Interviewer: The target is odorant binding protein 5 from Chrysopinae: MKNFITLCVIAAAFCIVQNQAKITAEQQKTFKQRSEECKTETKVDPQLIENVKKGEAVSSDDFKAYAICLTKRLQLLNDAGDVNMEKALSLLPAGEDKAAAQKSLEKCQNIKVDELNNTKFLRSLCIYKEFKGIL

The starting design is a 63-residue minibinder: SLSKEELELILAQGHFAFFIEMADLQEQLKGASEEEREKIMNEAIDEFDERKDKVEKAIKAAD

In silico complex, binder last:
Amino acid sequence: MKNFITLCVIAAAFCIVQNQAKITAEQQKTFKQRSEECKTETKVDPQLIENVKKGEAVSSDDFKAYAICLTKRLQLLNDAGDVNMEKALSLLPAGEDKAAAQKSLEKCQNIKVDELNNTKFLRSLCIYKEFKGIL
Amino acid sequence: SLSKEELELILAQGHFAFFIEMADLQEQLKGASEEEREKIMNEAIDEFDERKDKVEKAIKAAD
């Protein structure tokens, strides 16, 4: 009885301990720095960013420029509006299903609307679906 | 009422905004204990998931 209870406790402790991969503190600082650079470059009103956090749809030219700027400065999108699959996949934790993530990112690349700037904007937004929880 | 396209834009913008929010939050929490950081980060994730689920349900209802 005592040995069985002890084994269950030890096994439960081993099952509970799993380390989730996170991006490094330096990567976090880089993401923040690129965001600030893009706020300065595009002159986006910070209130628009706060409104999006509250669930408002924002399609102003300044907000589009900010989203595109940040995504390009993170090397996730190039000047032609192509998704950088290799870079995006490299940011995912080692335990993530990278084949499924690649298929999702390919859907982002397949977004195409009449205006290139809107294509870049929608592709930029699409990429971040893969990055929940890495911070 | 919002169109399906507007709801999908809200959802996509929500993922982008959450990425920014989490980066900002980690900077704000540099001086906090590990326990406090984990609590606040997990609360932010839970709040985002709740909002995301509501928008996703609305998109499915618009189909």

Where do they meet?

Designer: The binder's first helix lies along a mostly helical site, where target Phe31, Phe63, Tyr66, Leu70, Leu125 and Tyr128 offer a hydrophobic surface flanked by Lys32, Lys53 and Lys132. All structures and binding outcomes here are computed, not measured.

Interviewer: Each step changes the best binder so far, the reference. What about Leu9 to Arg, Glu21 to Tyr and Asp24 to Ser?

Designer: Leu9 rests on target Ala57, Glu21 meets target Lys53, and Asp24 forms a salt bridge with target Lys32. Predicted binding is sharply reduced, with no reliable placement of the binder. Removing acids beside those lysines may contribute.

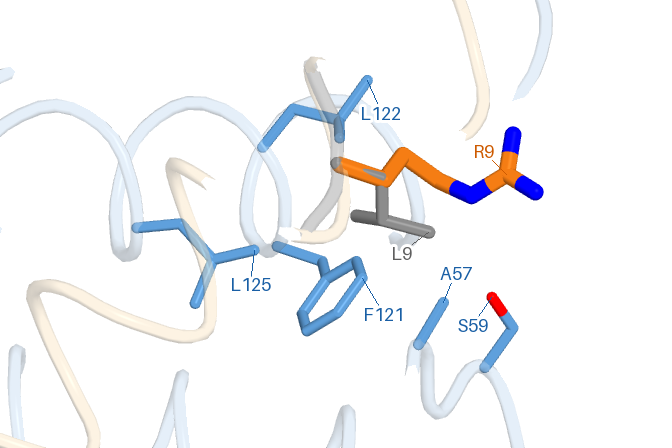
Leu9 to Arg near target Ala57, overlaid on the earlier pose, with the old side chain gray, the new orange and target residues blue. In every panel, a dashed line is a polar contact in that particular model; the discussion ignores those that don't recur across predictions.

Interviewer: And Leu9 to Lys, Phe19 to Leu and Arg51 to Ser?

Designer: Leu9 touches target Ala57, Arg51 grazes target Lys53, and Phe19 nestles among target Phe31, Leu74, Tyr128, Phe131, Ile134 and Leu135. This comes out far behind in the prediction, and its pose is uncertain. Leucine may underfill the space around Phe19.

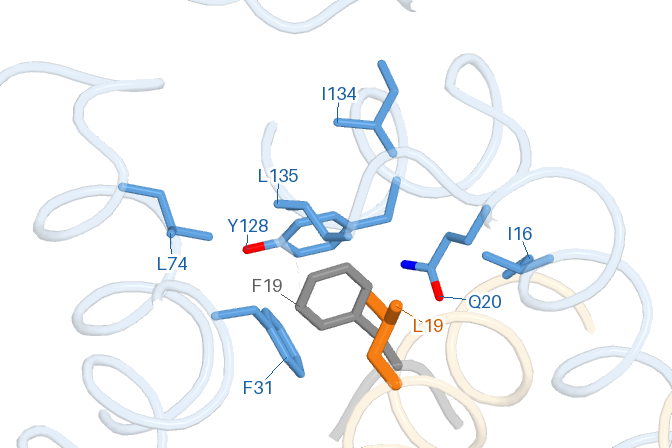
Phe19 to Leu among target Phe31, Leu74 and Tyr128.

Interviewer: How do Ala17 to Glu, Glu21 to Asp and Phe48 to Leu fare?

Designer: Ala17 sits against target Val52 and Lys53, Glu21 against Lys53, and Phe48 against Lys132. The modelled interface deteriorates badly, and the binder sits differently. Glu17 touches target Ile49 and Lys53 and hydrogen-bonds to Tyr66. Asp21 pairs with target Lys32 and Lys53 but nears the like charge of Glu50, while Leu48 has no lasting contact. The new polar bonds apparently cannot compensate for the altered fit.

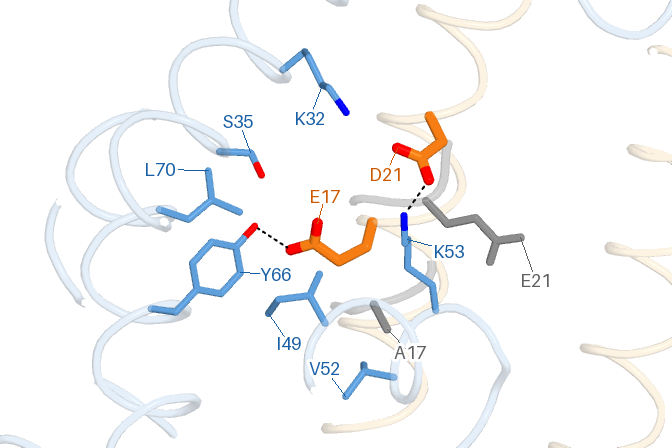
Ala17 to Glu and Glu21 to Asp near target Lys32, Lys53 and Tyr66.

Interviewer: What about Ile10 to Gln, Ala12 to Leu and Ala17 to Tyr?

Designer: These positions touch the target at Ala57, Leu125 and the Val52–Lys53 pair, respectively. The combination is predicted to be very damaging and yields no trustworthy pose. The alanines may occupy gaps too tight for larger groups.

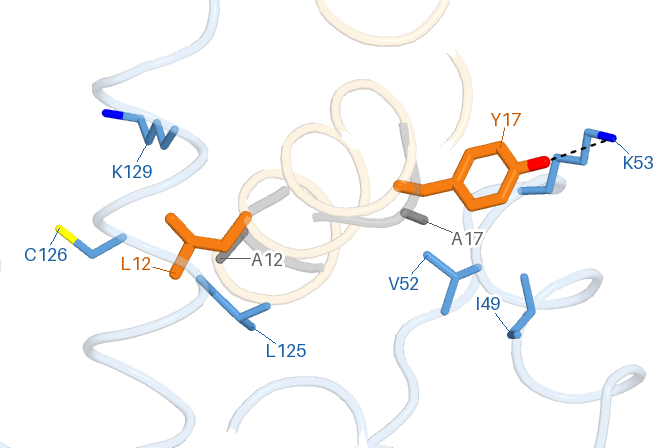
Ala17 to Tyr and Ala12 to Leu near target Val52, Lys53 and Leu125.

Interviewer: Suppose we take Ala12 to Ile, Ala17 to His and Gln26 to Met?

Designer: The alanines face target Leu125, Val52 and Lys53, while Gln26 hydrogen-bonds to target Gln28 and the Leu135 backbone. Predicted binding is greatly reduced, with no clear pose. Crowding is again plausible, and methionine cannot replace an amide's hydrogen bonds.

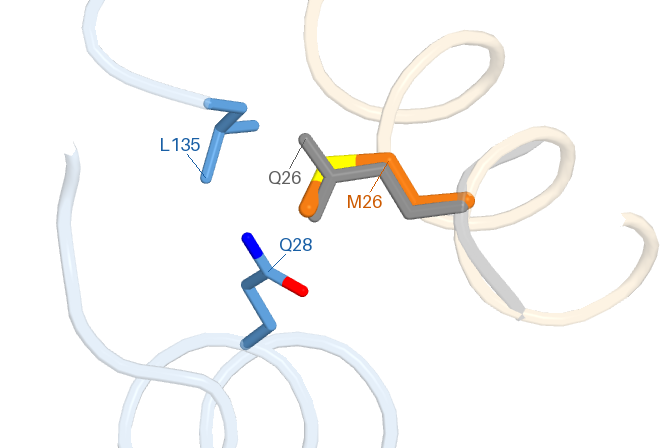
Gln26 to Met near target Gln28 and Leu135, overlaid on the earlier pose.

Interviewer: And Phe18 to Met with Phe19 to Leu?

Designer: Phe18 lies against target Lys132, and Phe19 fills the hydrophobic patch around target Phe31. The pair falls far behind in the prediction. Met18 touches target Leu135 instead, and Leu19 no longer reaches target Leu74 or Ile134. Binder His15 also loses target Tyr128, and binder Gln26 loses Leu135, though binder Ala23 gains Lys32. Both steps with Leu19 suggest the larger ring matters, but neither isolates it.

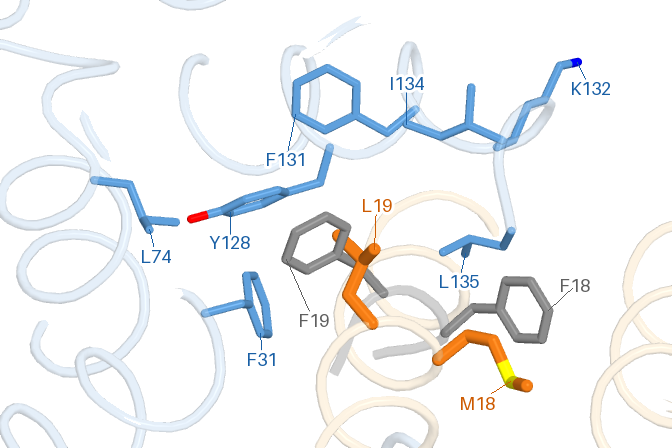
Phe19 to Leu and Phe18 to Met near target Phe31, Leu74, Lys132 and Leu135.

Interviewer: What happens with Phe16 to Tyr, Ala23 to Asp and Asp24 to Glu?

Designer: Phe16 is surrounded by target Phe63, Tyr66, Ala67, Leu70, Leu125 and Tyr128. Ala23 brushes target Leu135, and Asp24 pairs with target Lys32. The modelled interface deteriorates severely, leaving no dependable pose. A hydroxyl or a charge is probably costly to bury in such oily surroundings.

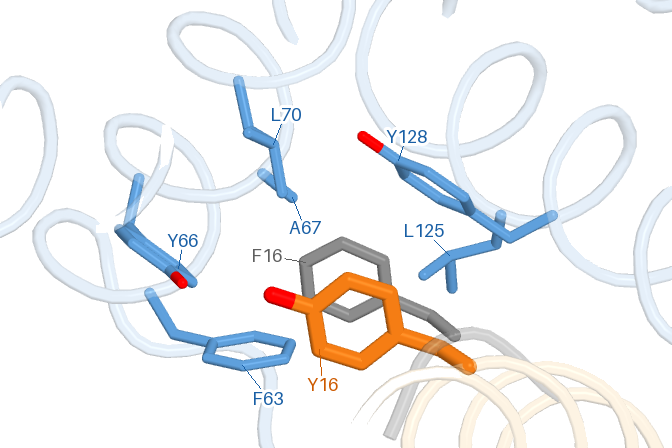
Phe16 to Tyr among target Phe63, Tyr66, Leu70 and Tyr128.

Interviewer: How about Glu21 to Tyr with Asp24 to Lys?

Designer: These acids face target Lys53 and Lys32, respectively. The pair is predicted to be highly damaging, and the binder finds no convincing position. Both negative charges disappear, and Lys24 would likely repel its predecessor's salt-bridge partner.

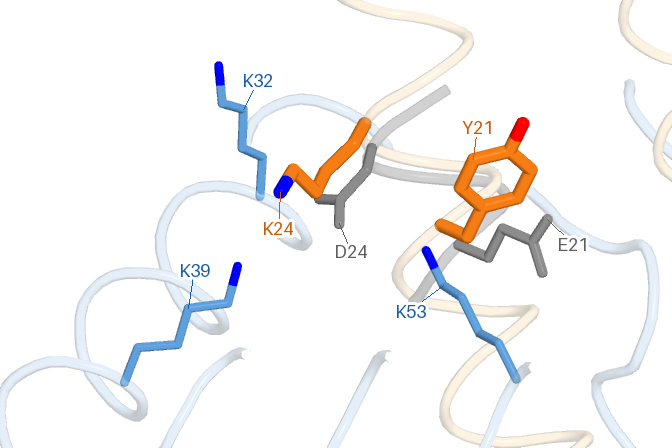
Asp24 to Lys and Glu21 to Tyr near target Lys32, Lys39 and Lys53.

Interviewer: What does Met41 to Lys do?

Designer: Met41, on the second helix, only skims target Leu135. Predicted binding is improved, and this becomes the reference. Lys41 hydrogen-bonds to the backbone of Leu135, the end of the target chain shown. That bond probably outweighs the nearby positive charge of target Lys22 and the loss of binder Asp24's packing against target Lys32.

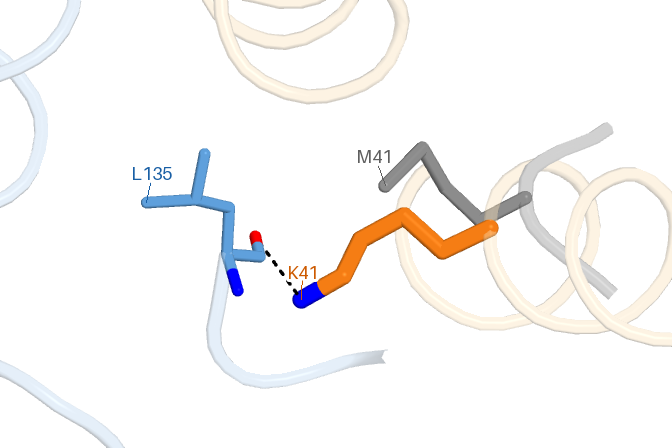
Met41 to Lys beside target Leu135.

Interviewer: And Ala23 to Leu with Lys30 to Glu?

Designer: Ala23 makes glancing contact with target Lys32 and Leu135, while Lys30, in the loop, has no consistent partner. The pair comes out ahead in the prediction, and both changes are kept. Leu23 packs against target Phe31, Lys32 and Leu135, Glu30 just reaches target Lys29, and binder Glu27 gains a salt bridge to Lys32. Fuller hydrophobic packing and better charge matching could both contribute.

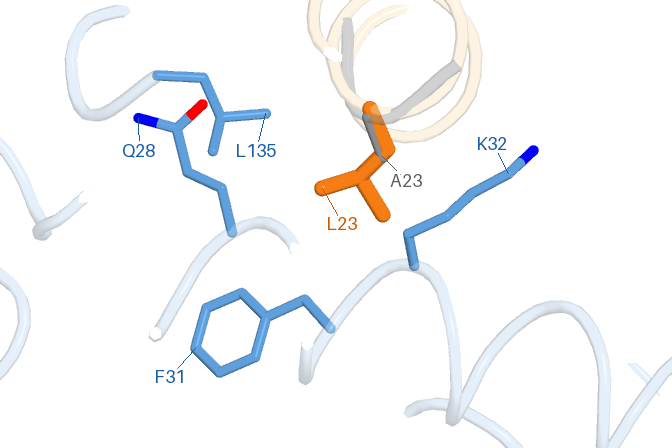
Ala23 to Leu near target Phe31, Lys32 and Leu135.

Interviewer: What about Phe48 to Met alone?

Designer: Phe48 leans on target Lys132. The change is predicted to be damaging. Met48 keeps that contact, and binder Arg51 gains a hydrogen bond to the target Lys53 backbone, so the contacts offer little explanation. Perhaps a flat ring supports the lysine better than a flexible chain.

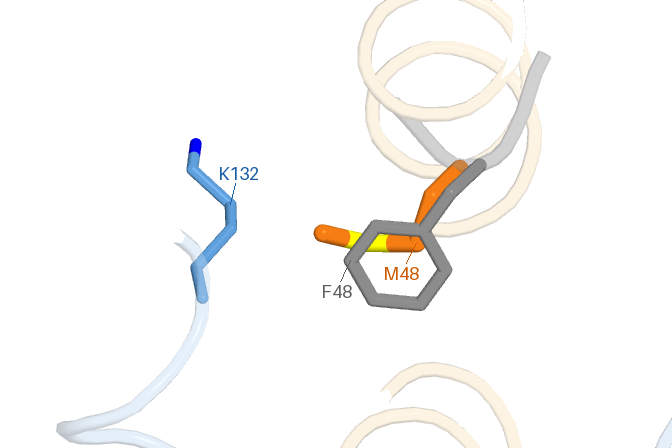
Phe48 to Met beside target Lys132.

Interviewer: And Ala12 to Trp, Phe16 to Arg and Met22 to Gly?

Designer: Ala12 touches target Leu125, Phe16 occupies the pocket by target Phe63 and Leu70, and Met22 covers target Leu135. Predicted binding is drastically reduced, without a credible pose. Tryptophan may crowd its spot, arginine would bury a charge, and glycine removes packing and tends to loosen helices.

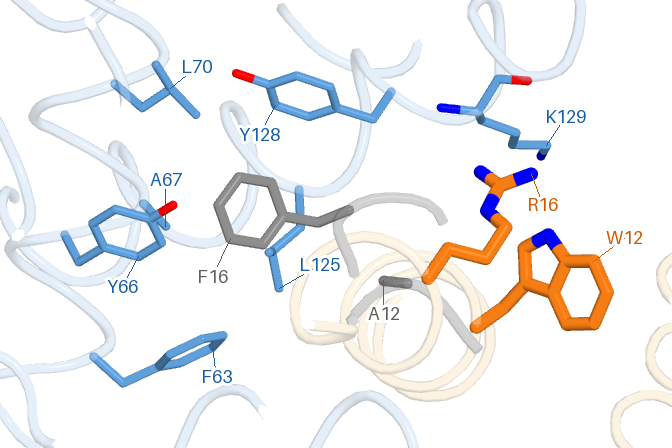
Phe16 to Arg and Ala12 to Trp near target Phe63, Leu70 and Leu125, overlaid on the earlier pose.

Interviewer: How do His15 to Tyr, Gln26 to Asn and Arg51 to Leu fare?

Designer: His15 contacts target Tyr128 and Lys129, Gln26 now bonds only to target Gln28, and Arg51 grazes target Lys53. The modelled interface improves, and all three enter the reference. Tyr15 extends to target Lys132, Asn26 bonds to both Gln28 and the Leu135 backbone, and Leu51 settles on target Gly55. Binder Glu21 regains target Lys53, while binder Leu9 loses Ala57 and Glu27 loses its salt bridge. A closer fit around the edges is a likely reason, though no single change can take the credit.

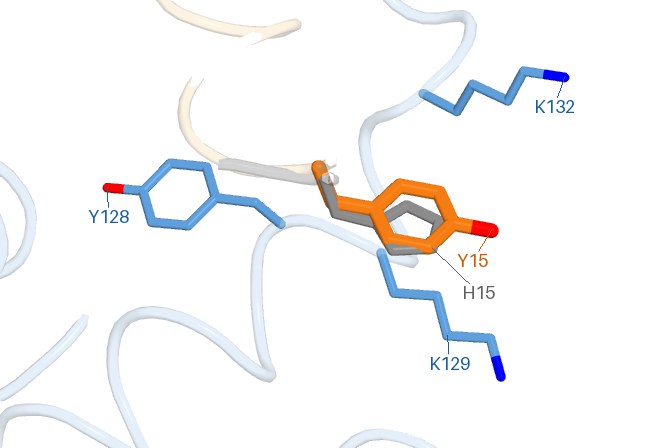
His15 to Tyr near target Tyr128, Lys129 and Lys132.

Interviewer: What about Lys52 to Pro?

Designer: Binder Lys52 only brushes target Lys132. This step comes out behind in the prediction. Pro52 makes no stable contact, and neighbouring Leu51 leaves target Gly55, although binder Glu27 recovers its salt bridge. Proline lacks the backbone hydrogen a helix needs, so it probably distorts the second helix.

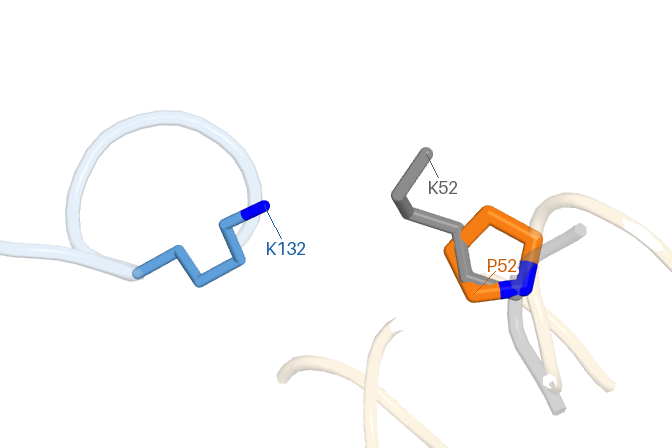
Lys52 to Pro near target Lys132.

Interviewer: And Phe16 to Tyr with Leu23 to Glu?

Designer: Phe16 sits in its hydrophobic pocket, and Leu23 lies against target Phe31, Lys32 and Leu135. The pair is predicted to be severely damaging, with the pose unresolved. As in the earlier step combining Tyr16 with an acid at 23, burying polar groups is the likely cost, but the two effects cannot be separated.

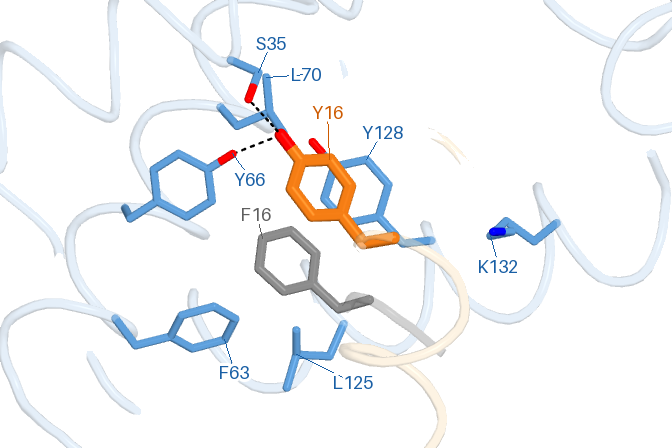
Phe16 to Tyr near target Phe63, Tyr66, Leu70 and Leu125.

Interviewer: What about Gln13 to Tyr with Asn26 to Phe?

Designer: Gln13 touches target Val52, Val58, Phe63 and Leu125 and hydrogen-bonds to the Val58 backbone. Asn26 bonds to target Gln28 and the Leu135 backbone. Predicted binding is reduced. Tyr13 keeps those contacts and adds target Ala57 and Phe121, and binder Glu27 pairs with target Lys32. Phe26 packs against target Ala25, Gln28 and Lys29 but forfeits its hydrogen bonds, which may outweigh the added packing.

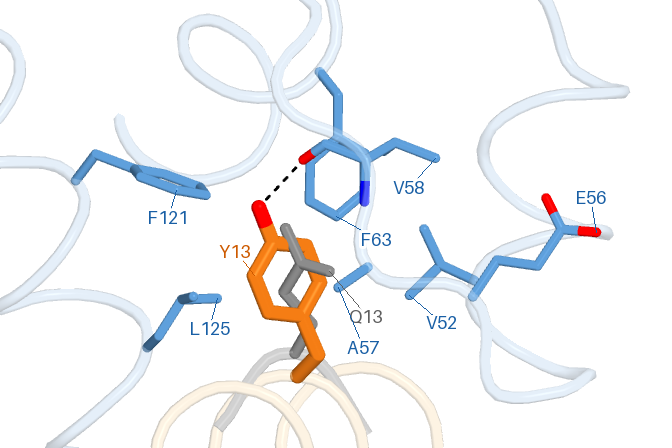
Gln13 to Tyr near target Val52, Val58, Phe63 and Phe121.

Interviewer: Which design is best overall?

Designer: The one carrying His15 to Tyr, Ala23 to Leu, Gln26 to Asn, Lys30 to Glu, Met41 to Lys and Arg51 to Leu. It comes out far ahead of the start in the prediction, with a confidently modelled interface.

Its sequence is: SLSKEELELILAQGYFAFFIEMLDLNEQLEGASEEEREKIKNEAIDEFDELKDKVEKAIKAAD

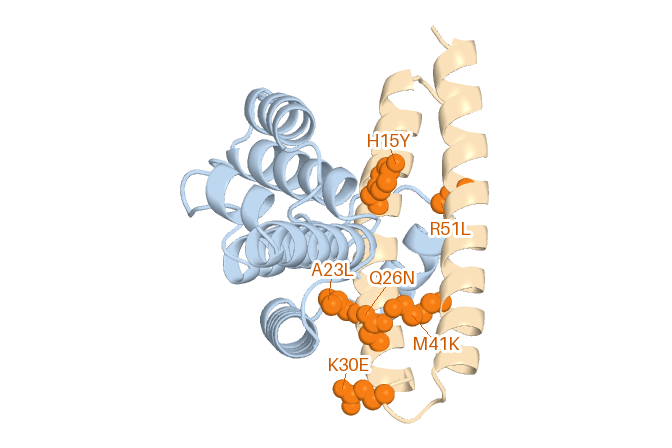
The final complex, with the target pale blue, the binder pale orange and side chains that differ from the start as orange spheres.

Interviewer: So what does this target want from a binder?

Designer: The predictions favor a hydrophobic core of binder Phe16 and Phe19, extended by Met22 and Leu23 toward target Leu135, with small alanines at 12 and 17. Aromatic rings at 15, 18 and 48 suit target Lys132, and Leu51 covers target Gly55.

Around that core, they favor hydrogen bonds to exposed target backbone: Gln13 to Val58, and Asn26 and Lys41 to Leu135. Acids at binder positions 21, 24, 30 and 49 meet target Lys53, Lys32, Lys29 and Lys132, respectively.

They disfavor proline at 52 and methionine at 48. On less certain evidence, since these changes come in groups, they also argue against polar groups at 16, acids at 23, a smaller side chain at 19, bulk at 12 or 17, and giving up the amide at 26 or the acids at 21 and 24.